# Redesigning an antibody Fv against CsoR

The starting design was an antibody Fv that could not be placed reliably on its target, the copper-sensing transcriptional repressor CsoR. All structures and shifts in binding described here came from computation, not experiment.

Target sequence: MNGKTKNSGVSKNDSLINFKKSRSLLEKIMNMVQDNEYCIDIMQQNLAVIGMLKSAHQILMENHLHNCFTKAMESKQDKRKLEMIEEILKVTKLANK

Starting design: VH: QVQLVQSGAEVKKPGASVKVSCKASGYTPTSPNAHWVRQAPGQGLEWMGYINLRNGYTKYNEKFKGKATMTSDTSASTAYMELSSLRSDDTAVYYCAREARGEYRTLGYWGQGTTVTVSS VL: DIVMTQSPSTLSASVGDRVTITCKASQSISIYLAWYQQKPGKAPKLLISDASTLESGVPSRFSGSGSGTEFTLTISSLQPDDFATYFCQQAFRSPLTFGQGTKLEIK

Folding the sequences together gives this model.
Amino acid sequence: MNGKTKNSGVSKNDSLINFKKSRSLLEKIMNMVQDNEYCIDIMQQNLAVIGMLKSAHQILMENHLHNCFTKAMESKQDKRKLEMIEEILKVTKLANK
Amino acid sequence: QVQLVQSGAEVKKPGASVKVSCKASGYTPTSPNAHWVRQAPGQGLEWMGYINLRNGYTKYNEKFKGKATMTSDTSASTAYMELSSLRSDDTAVYYCAREARGEYRTLGYWGQGTTVTVSS
Amino acid sequence: DIVMTQSPSTLSASVGDRVTITCKASQSISIYLAWYQQKPGKAPKLLISDASTLESGVPSRFSGSGSGTEFTLTISSLQPDDFATYFCQQAFRSPLTFGQGTKLEIK
């Protein structure tokens, strides 16, 4: 069911599902380390956490683009528009490191 | 589909040993871990440990260290479990099981079980 | 070791009934609980992983819920094929442990 607002596309709260799943899997990973589980198995679980965190990040970016960024681009304040573009570029560059 | 085929039933006297095999067929499961689970008559399920079929790494339930020895033949996609110094309370059905894709330590594929009976 | 305790041990029910089986962990296992069905003379069959994720091919009348220490398996409308023994299993920490089982019998 798509009960989100018609202007947002996605809600920040949708990312919470992925953050909660990531936290739960990290608990299991810590137990695997304490239990001296096979390192490759631990690393595979860690890659799953990374994937879920990347999904949460995409949801937050999508929310930002649909809400705050879109409203700023409808304004006539060019300096503010450029600042918001630079914010997105900076976050995107850091995420791709 | 993955099918796990185990070796046949065994009847042994106390003090003997037994080696149970478990071979995957159909297609290769994505997880290399082969688990062993036992079920005594009329009882619940008891996890014994697992072996990684690709590299031979083992993890045992401490309860079964010294009783069970897990080995593998990677080229044949076969896991083995040897039970030593058999006692009457080792009488059980022994299952091999494999993890389903994306289901770490959750057992999606099961062999048919191997009944080991230890009687004097 | 994490002890898994199921209730009830035996449950009598009729076709069409809604049944609920409970599994309690001796410490938090987050969501890492699986449910299995076992018929006499057969190997267990995985029904549910991660507390609530229905396995492929399992009828939608089966559902799971819970987190932390308390979990439930629900069958919304019991069918003849559902009379079996059900086990929960924690996948949170080694050694893996199972509940003692719940036998679901025809009334």

Residues are numbered sequentially along each chain. Each mutant was made from, and compared with, the best design so far, called the incumbent.

## 1. Heavy-chain position 50

Heavy-chain Tyr50Asp was inferior by the score. It traded an aromatic ring in CDR-H2 for a short carboxylate, but neither design had a dependable placement to explain the result.

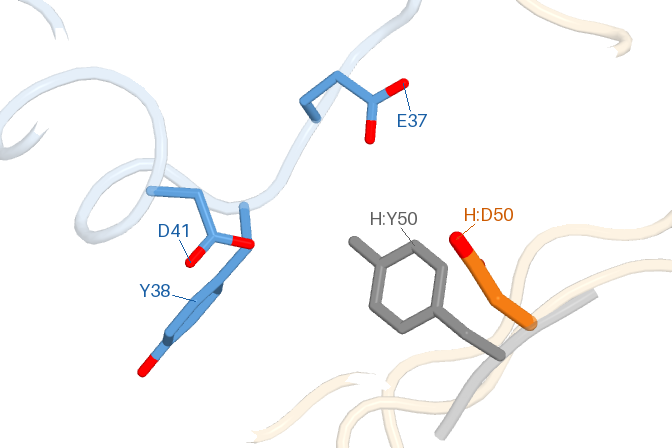
Heavy-chain Tyr50Asp, with the old side chain gray, the new one orange, and target Glu37, Tyr38 and Asp41 blue. Throughout, dashed lines are the polar contacts of just the one model drawn; the discussion ignores those that don't recur across predictions.

## 2. Light-chain positions 30, 32 and 93

Light-chain Ser30Arg, Tyr32Arg and Arg93Asp together gave an inferior score. CDR-L1 gained positive charge and a CDR-L3 charge was reversed, while the binding mode stayed uncertain.

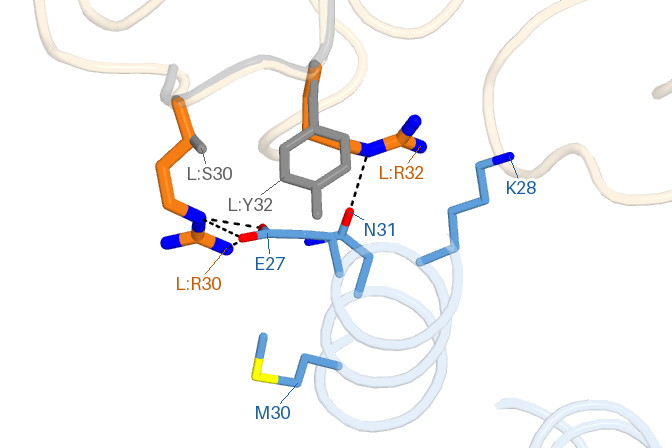
Light-chain Tyr32Arg and Ser30Arg near target Glu27, Lys28, Met30 and Asn31, with the old binder overlaid on the new pose.

## 3. Heavy-chain position 33 and light-chain position 94

Pairing heavy-chain Asn33Asp with light-chain Ser94Asp proved inferior. Acids replaced neutral polar groups in CDR-H1 and CDR-L3 without settling the Fv on a site.

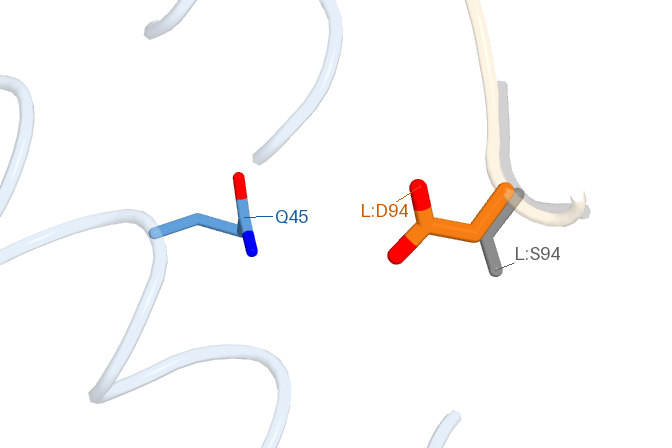
Light-chain Ser94Asp near target Gln45, with the old binder overlaid on the new pose.

## 4. Heavy-chain position 104 and light-chain position 93

The mutant carrying heavy-chain Tyr104Arg and light-chain Arg93Glu was inferior to the starting design. CDR-H3 lost a ring and CDR-L3 had a charge reversed, but there were no trustworthy contacts to interpret.

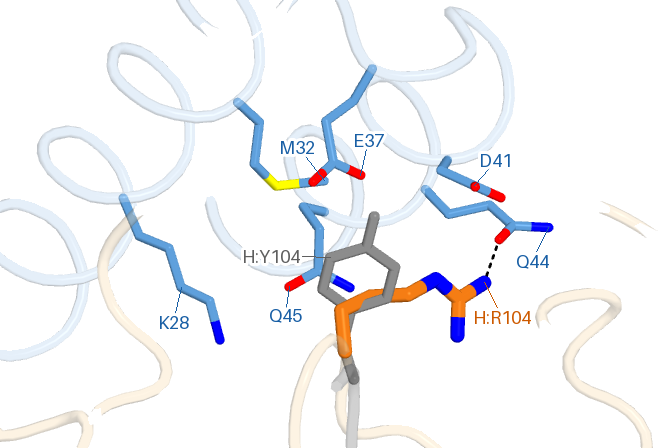
Heavy-chain Tyr104Arg among target Lys28, Met32, Glu37 and Asp41.

## 5. Heavy-chain position 105

Heavy-chain Arg105Tyr was superior by the score and became the incumbent. The Fv now adopted a credible pose, in which the new CDR-H3 tyrosine lay against target Glu37 and hydrogen-bonded to it. Arginine might seem the natural partner for glutamate, but a rigid ring with a polar tip probably fitted this surface better.

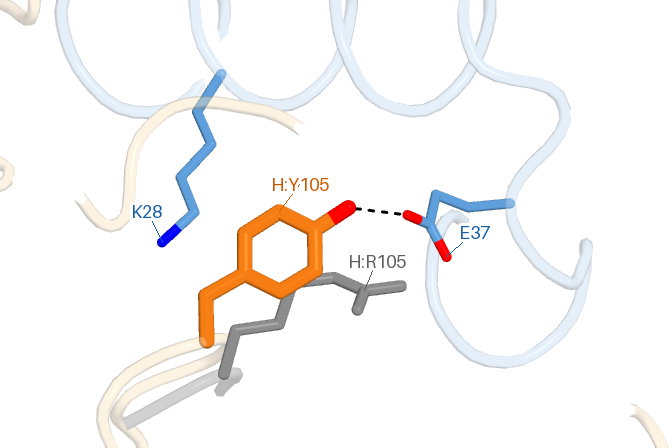
Heavy-chain Arg105Tyr beside target Lys28 and Glu37.

## 6. Heavy-chain positions 52, 57 and 104

Combining heavy-chain Asn52Ile, Tyr57Leu and Tyr104Asp gave a far inferior score. In the incumbent's CDR-H2, Asn52 grazed target Tyr38, while Tyr57 rested against that ring and hydrogen-bonded to the target's Asn36 backbone. Heavy-chain Tyr104 nestled against target Lys28, Met32 and Asp41, hydrogen-bonding to Glu37 and, through its own backbone, to Lys28. The mutant lacked a defined pose, although no single change could be blamed.

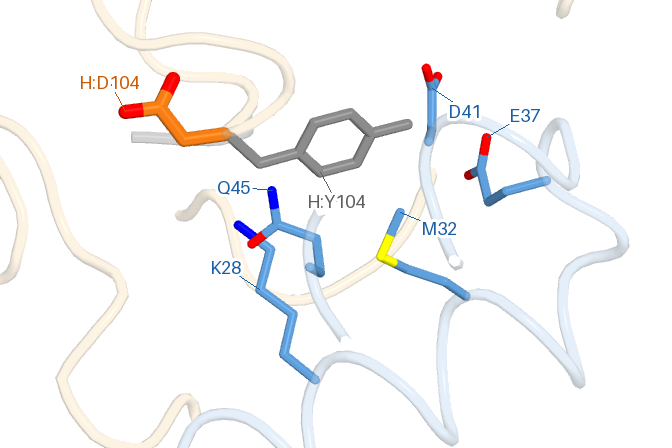
Heavy-chain Tyr104Asp among target Lys28, Met32, Glu37 and Asp41.

## 7. Heavy-chain position 104 and light-chain positions 93 and 94

With heavy-chain Tyr104Arg and light-chain Arg93Phe and Ser94Arg, the design was far inferior. Light-chain Arg93 had formed a salt bridge with target Asp35 and hydrogen bonds to Asn31 and Gln34, whereas its neighbor Ser94 only brushed target Asp35 and Glu37. Placement became unreliable, plausibly because that polar network and the heavy-chain ring were removed together.

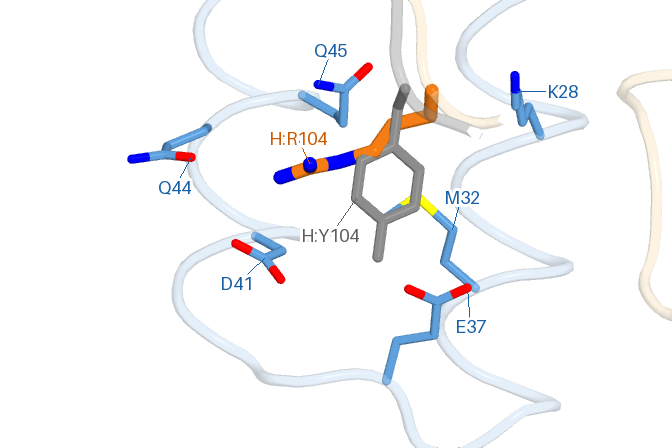
Heavy-chain Tyr104Arg with target Lys28, Met32, Glu37 and Asp41.

## 8. Light-chain positions 32 and 92

Light-chain Tyr32Phe with Phe92Lys was inferior by the score. Phe32 still covered target Ser24, Leu25 and Lys28 but lacked tyrosine's hydrogen bonds to the Ser24 and Leu25 backbone. Phe92 had spanned target Glu27, Lys28 and Asn31, its backbone hydrogen-bonding to Asn31; lysine reached only Glu27, forming a salt bridge. Heavy-chain Tyr105 also lost its packing against target Glu37. The new ion pair apparently did not repay these losses.

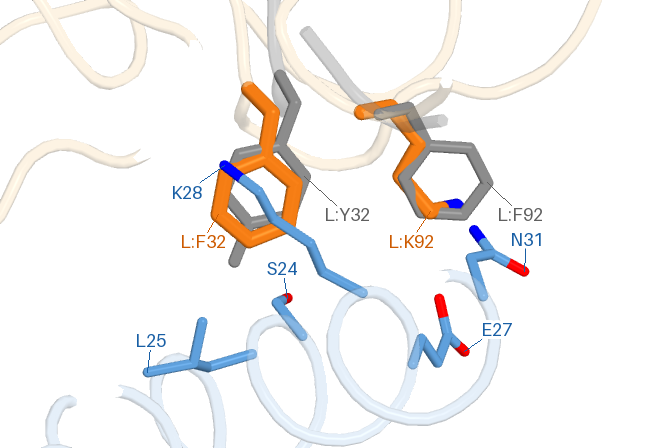
Light-chain Tyr32Phe and Phe92Lys along target Ser24, Leu25, Glu27, Lys28 and Asn31.

## 9. Light-chain positions 32, 92 and 94

Light-chain Tyr32Thr, Phe92Glu and Ser94Tyr produced a far inferior mutant. The rings at 32 and 92 that had covered the target helix were gone, and the pose became uncertain. Repulsion between the new glutamate and target Glu27 may have contributed.

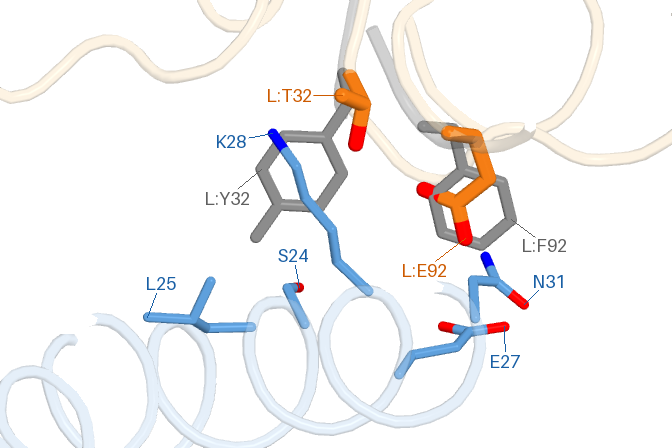
Light-chain Tyr32Thr and Phe92Glu near target Ser24, Glu27, Lys28 and Asn31, with the mutant overlaid on the earlier pose.

## 10. Heavy-chain position 104

On its own, heavy-chain Tyr104Asp was far inferior by the score. This change sufficed to unsettle the pose. Aspartate probably failed to cover target Lys28 and Met32 as the ring had, while bringing negative charge toward Glu37 and Asp41.

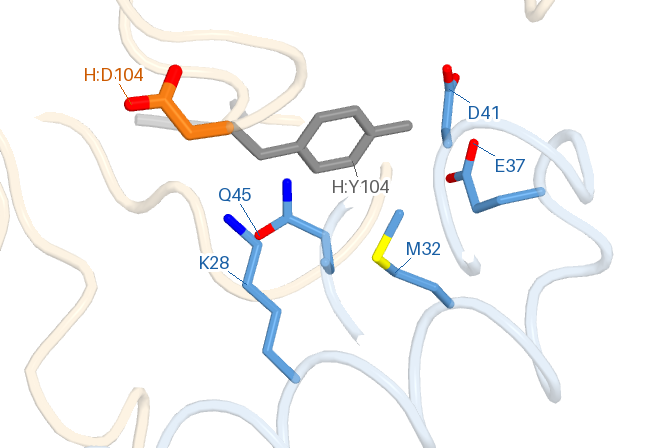
Heavy-chain Tyr104Asp beside target Lys28, Met32, Glu37 and Asp41.

## 11. Heavy-chain positions 52 and 57

Heavy-chain Asn52His and Tyr57Phe left the score essentially unchanged, and the incumbent stayed. Histidine met target Tyr38 more fully than asparagine had. Phenylalanine gave up the hydrogen bond to the target's Asn36 backbone but lay against both Glu37 and Tyr38, so gains and losses may have balanced.

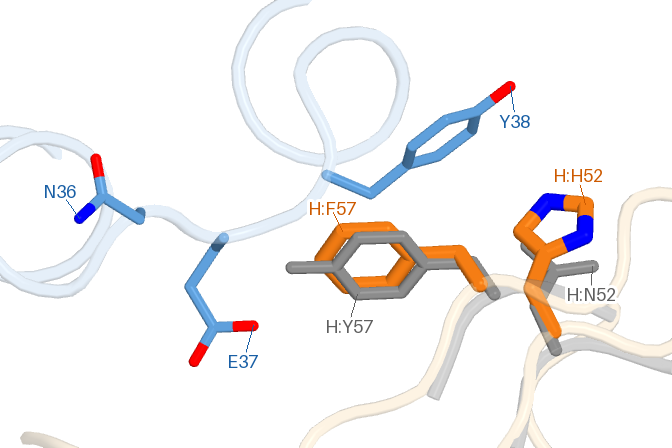
Heavy-chain Tyr57Phe and Asn52His near target Asn36, Glu37 and Tyr38.

## 12. Light-chain position 92

Light-chain Phe92Tyr scored about level with the incumbent and was not kept. Tyrosine preserved the packing and backbone hydrogen bond with target Asn31 but not the contacts with Glu27 and Lys28, suggesting that Asn31 was the more important partner.

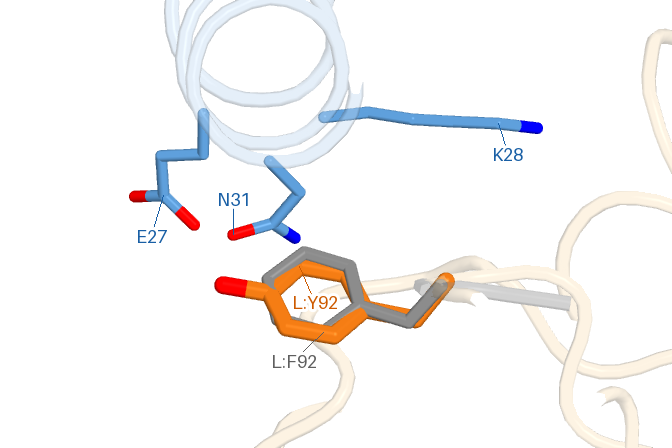
Light-chain Phe92Tyr beside target Glu27, Lys28 and Asn31.

## 13. Heavy-chain position 57 and light-chain position 30

Heavy-chain Tyr57Phe with light-chain Ser30Thr was superior, and both changes were carried forward. Phe57 stayed against target Tyr38 without the bond to Asn36. Thr30 merely skimmed target Ser24 and Glu27, where serine had hydrogen-bonded to Ser24, and light-chain Tyr32 lost its bond to the Ser24 backbone. Meanwhile, heavy-chain Lys59 gained a salt bridge with target Glu37. That may have outweighed the lost hydrogen bonds, but neither change could be credited alone.

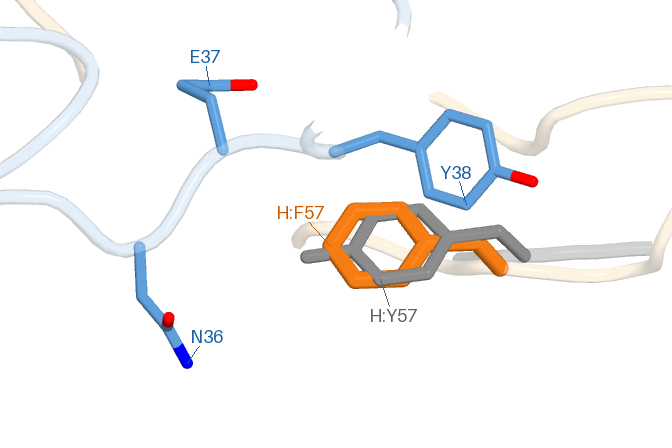
Heavy-chain Tyr57Phe near target Asn36, Glu37 and Tyr38.

## 14. Heavy-chain position 104 and light-chain position 32

Together, heavy-chain Tyr104Asp and light-chain Tyr32Phe were inferior by the score. Tyr104 had engaged target Lys28, Met32, Glu37, Asp41 and Gln45; aspartate retained only the backbone hydrogen bond to Lys28. Phe32 kept its packing but lost the bond to the target's Leu25 backbone. Heavy-chain Glu103 gained a backbone hydrogen bond to target Gln45 but pressed against the like-charged Asp41. The heavy-chain Lys59 salt bridge and the bond from light-chain Phe92 to target Asn31 also disappeared.

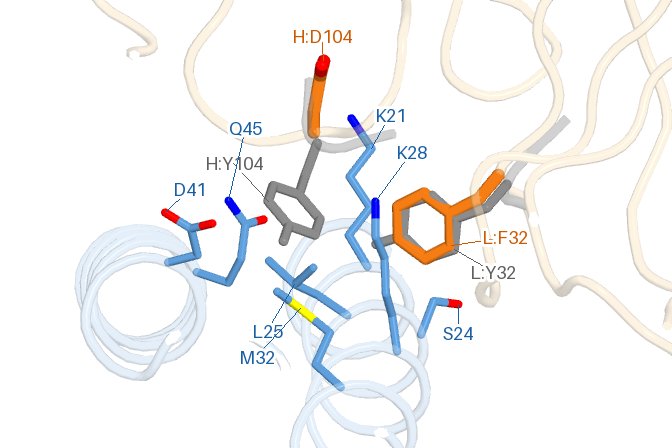
Heavy-chain Tyr104Asp and light-chain Tyr32Phe with target Ser24, Leu25, Lys28, Met32 and Asp41.

## 15. Heavy-chain position 104

Made alone in this incumbent, heavy-chain Tyr104Asp was far inferior. No reliable pose survived, again pointing to the tyrosine as an anchor. The contacts did not explain why the loss had been milder alongside light-chain Tyr32Phe.

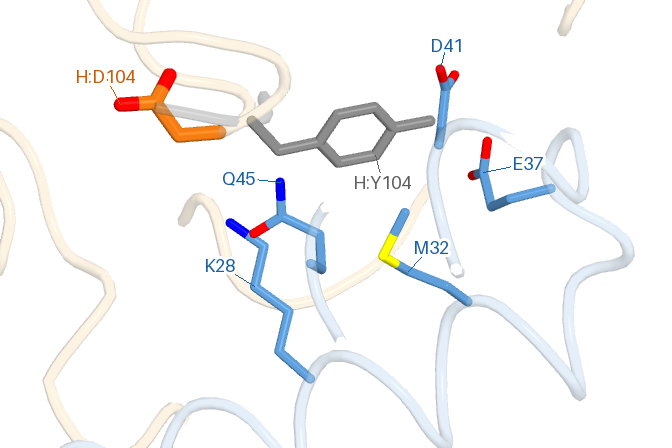
Heavy-chain Tyr104Asp with target Lys28, Met32, Glu37, Asp41 and Gln45.

## 16. Heavy-chain position 33

Heavy-chain Asn33Tyr yielded an inferior score. Tyrosine hydrogen-bonded to target Asp41, as asparagine had, and added packing there, while heavy-chain Tyr105 gained contact with target Lys28. However, the salt bridge from heavy-chain Lys59 to target Glu37 broke, so the larger residue may have disturbed the neighboring fit.

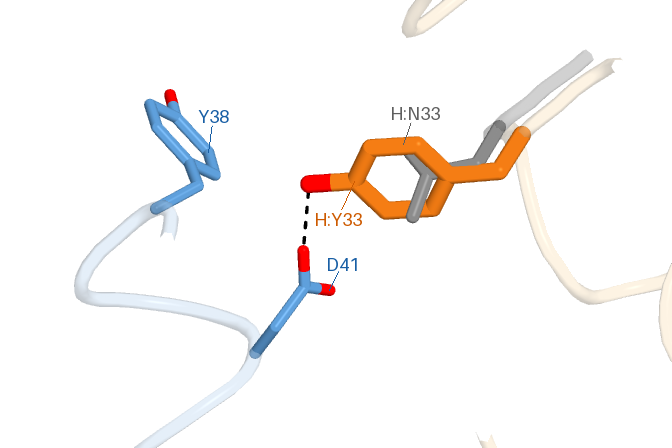
Heavy-chain Asn33Tyr beside target Tyr38 and Asp41.

## 17. Heavy-chain position 52 and light-chain position 32

The mutant with heavy-chain Asn52Tyr and light-chain Tyr32Ala was inferior to the incumbent. Tyr52 made fuller contact with target Tyr38, but Ala32 scarcely reached target Ser24 and left Leu25 and Lys28 altogether. Light-chain Thr30 gained interactions with target Ser24 and Glu27, and light-chain Ile31 with Lys21, while heavy-chain Tyr105 lost packing against target Glu37. The scattered gains apparently could not replace the missing ring.

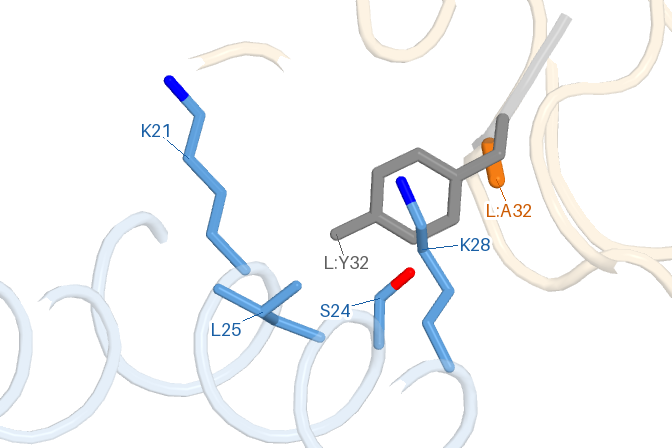
Light-chain Tyr32Ala near target Lys21, Ser24, Leu25 and Lys28.

## 18. Heavy-chain position 99 and light-chain positions 32 and 52

Heavy-chain Glu99Gln with light-chain Tyr32Phe and Ser52Asp was superior by the score, and all were kept. Phe32 still covered target Ser24, Leu25 and Lys28, without the hydrogen bond to Leu25. Neither position 99 in CDR-H3 nor position 52 in CDR-L2 touched the target consistently, before or after. Heavy-chain Tyr105 gained packing against target Lys28, and light-chain Ile31 against target Ser24. Redistributed charge may have helped indirectly, but the contacts did not identify which change was responsible.

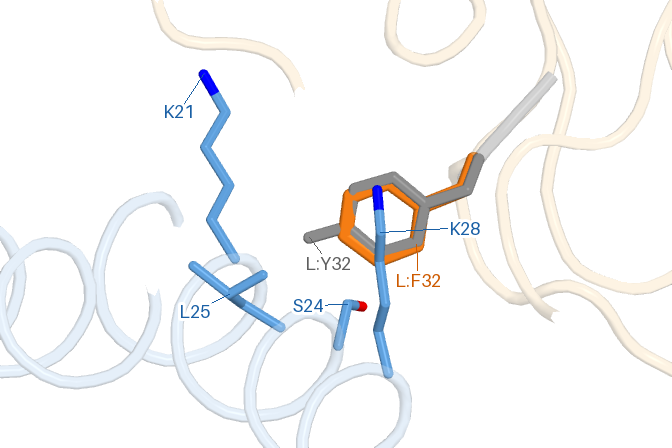
Light-chain Tyr32Phe near target Lys21, Ser24, Leu25 and Lys28.

## What CsoR wants from a binder

Mutant 18 was the best overall, far superior to the start by the score, with an interface predicted at moderate confidence. It carried heavy-chain Tyr57Phe, Glu99Gln and Arg105Tyr, and light-chain Ser30Thr, Tyr32Phe and Ser52Asp.

Final design: VH: QVQLVQSGAEVKKPGASVKVSCKASGYTPTSPNAHWVRQAPGQGLEWMGYINLRNGFTKYNEKFKGKATMTSDTSASTAYMELSSLRSDDTAVYYCARQARGEYYTLGYWGQGTTVTVSS VL: DIVMTQSPSTLSASVGDRVTITCKASQSITIFLAWYQQKPGKAPKLLISDADTLESGVPSRFSGSGSGTEFTLTISSLQPDDFATYFCQQAFRSPLTFGQGTKLEIK

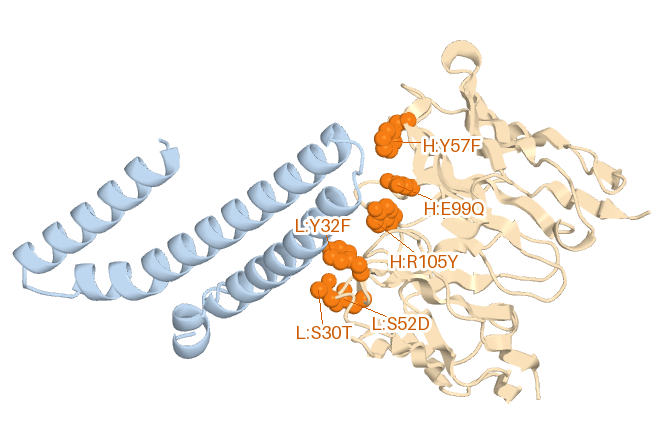
The final complex, with the target pale blue, the binder pale orange, and side chains that differ from the start as orange spheres.

The predictions favored tyrosines at heavy-chain 104 and 105, the choices best supported by single changes. Between them, these residues covered target Lys28 and Met32 and hydrogen-bonded to Glu37 and Asp41. Around that center, the models favored aromatic rings at light-chain 32 and 92 along the target helix from Ser24 to Asn31, and at heavy-chain 57 against the target's loop residue Tyr38. None of those outer rings appeared to need a hydroxyl.

Polar partners completed the modelled interface: light-chain Arg93 with target Asp35, heavy-chain Tyr50 with target Glu37, and the compact heavy-chain Asn33 with target Asp41.

The predictions most clearly disfavored aspartate at heavy-chain 104, and also a bulky tyrosine at heavy-chain 33. On the weaker evidence of combined changes, they argued against replacing light-chain Arg93, or exchanging the rings at light-chain 32 and 92 for small or charged side chains.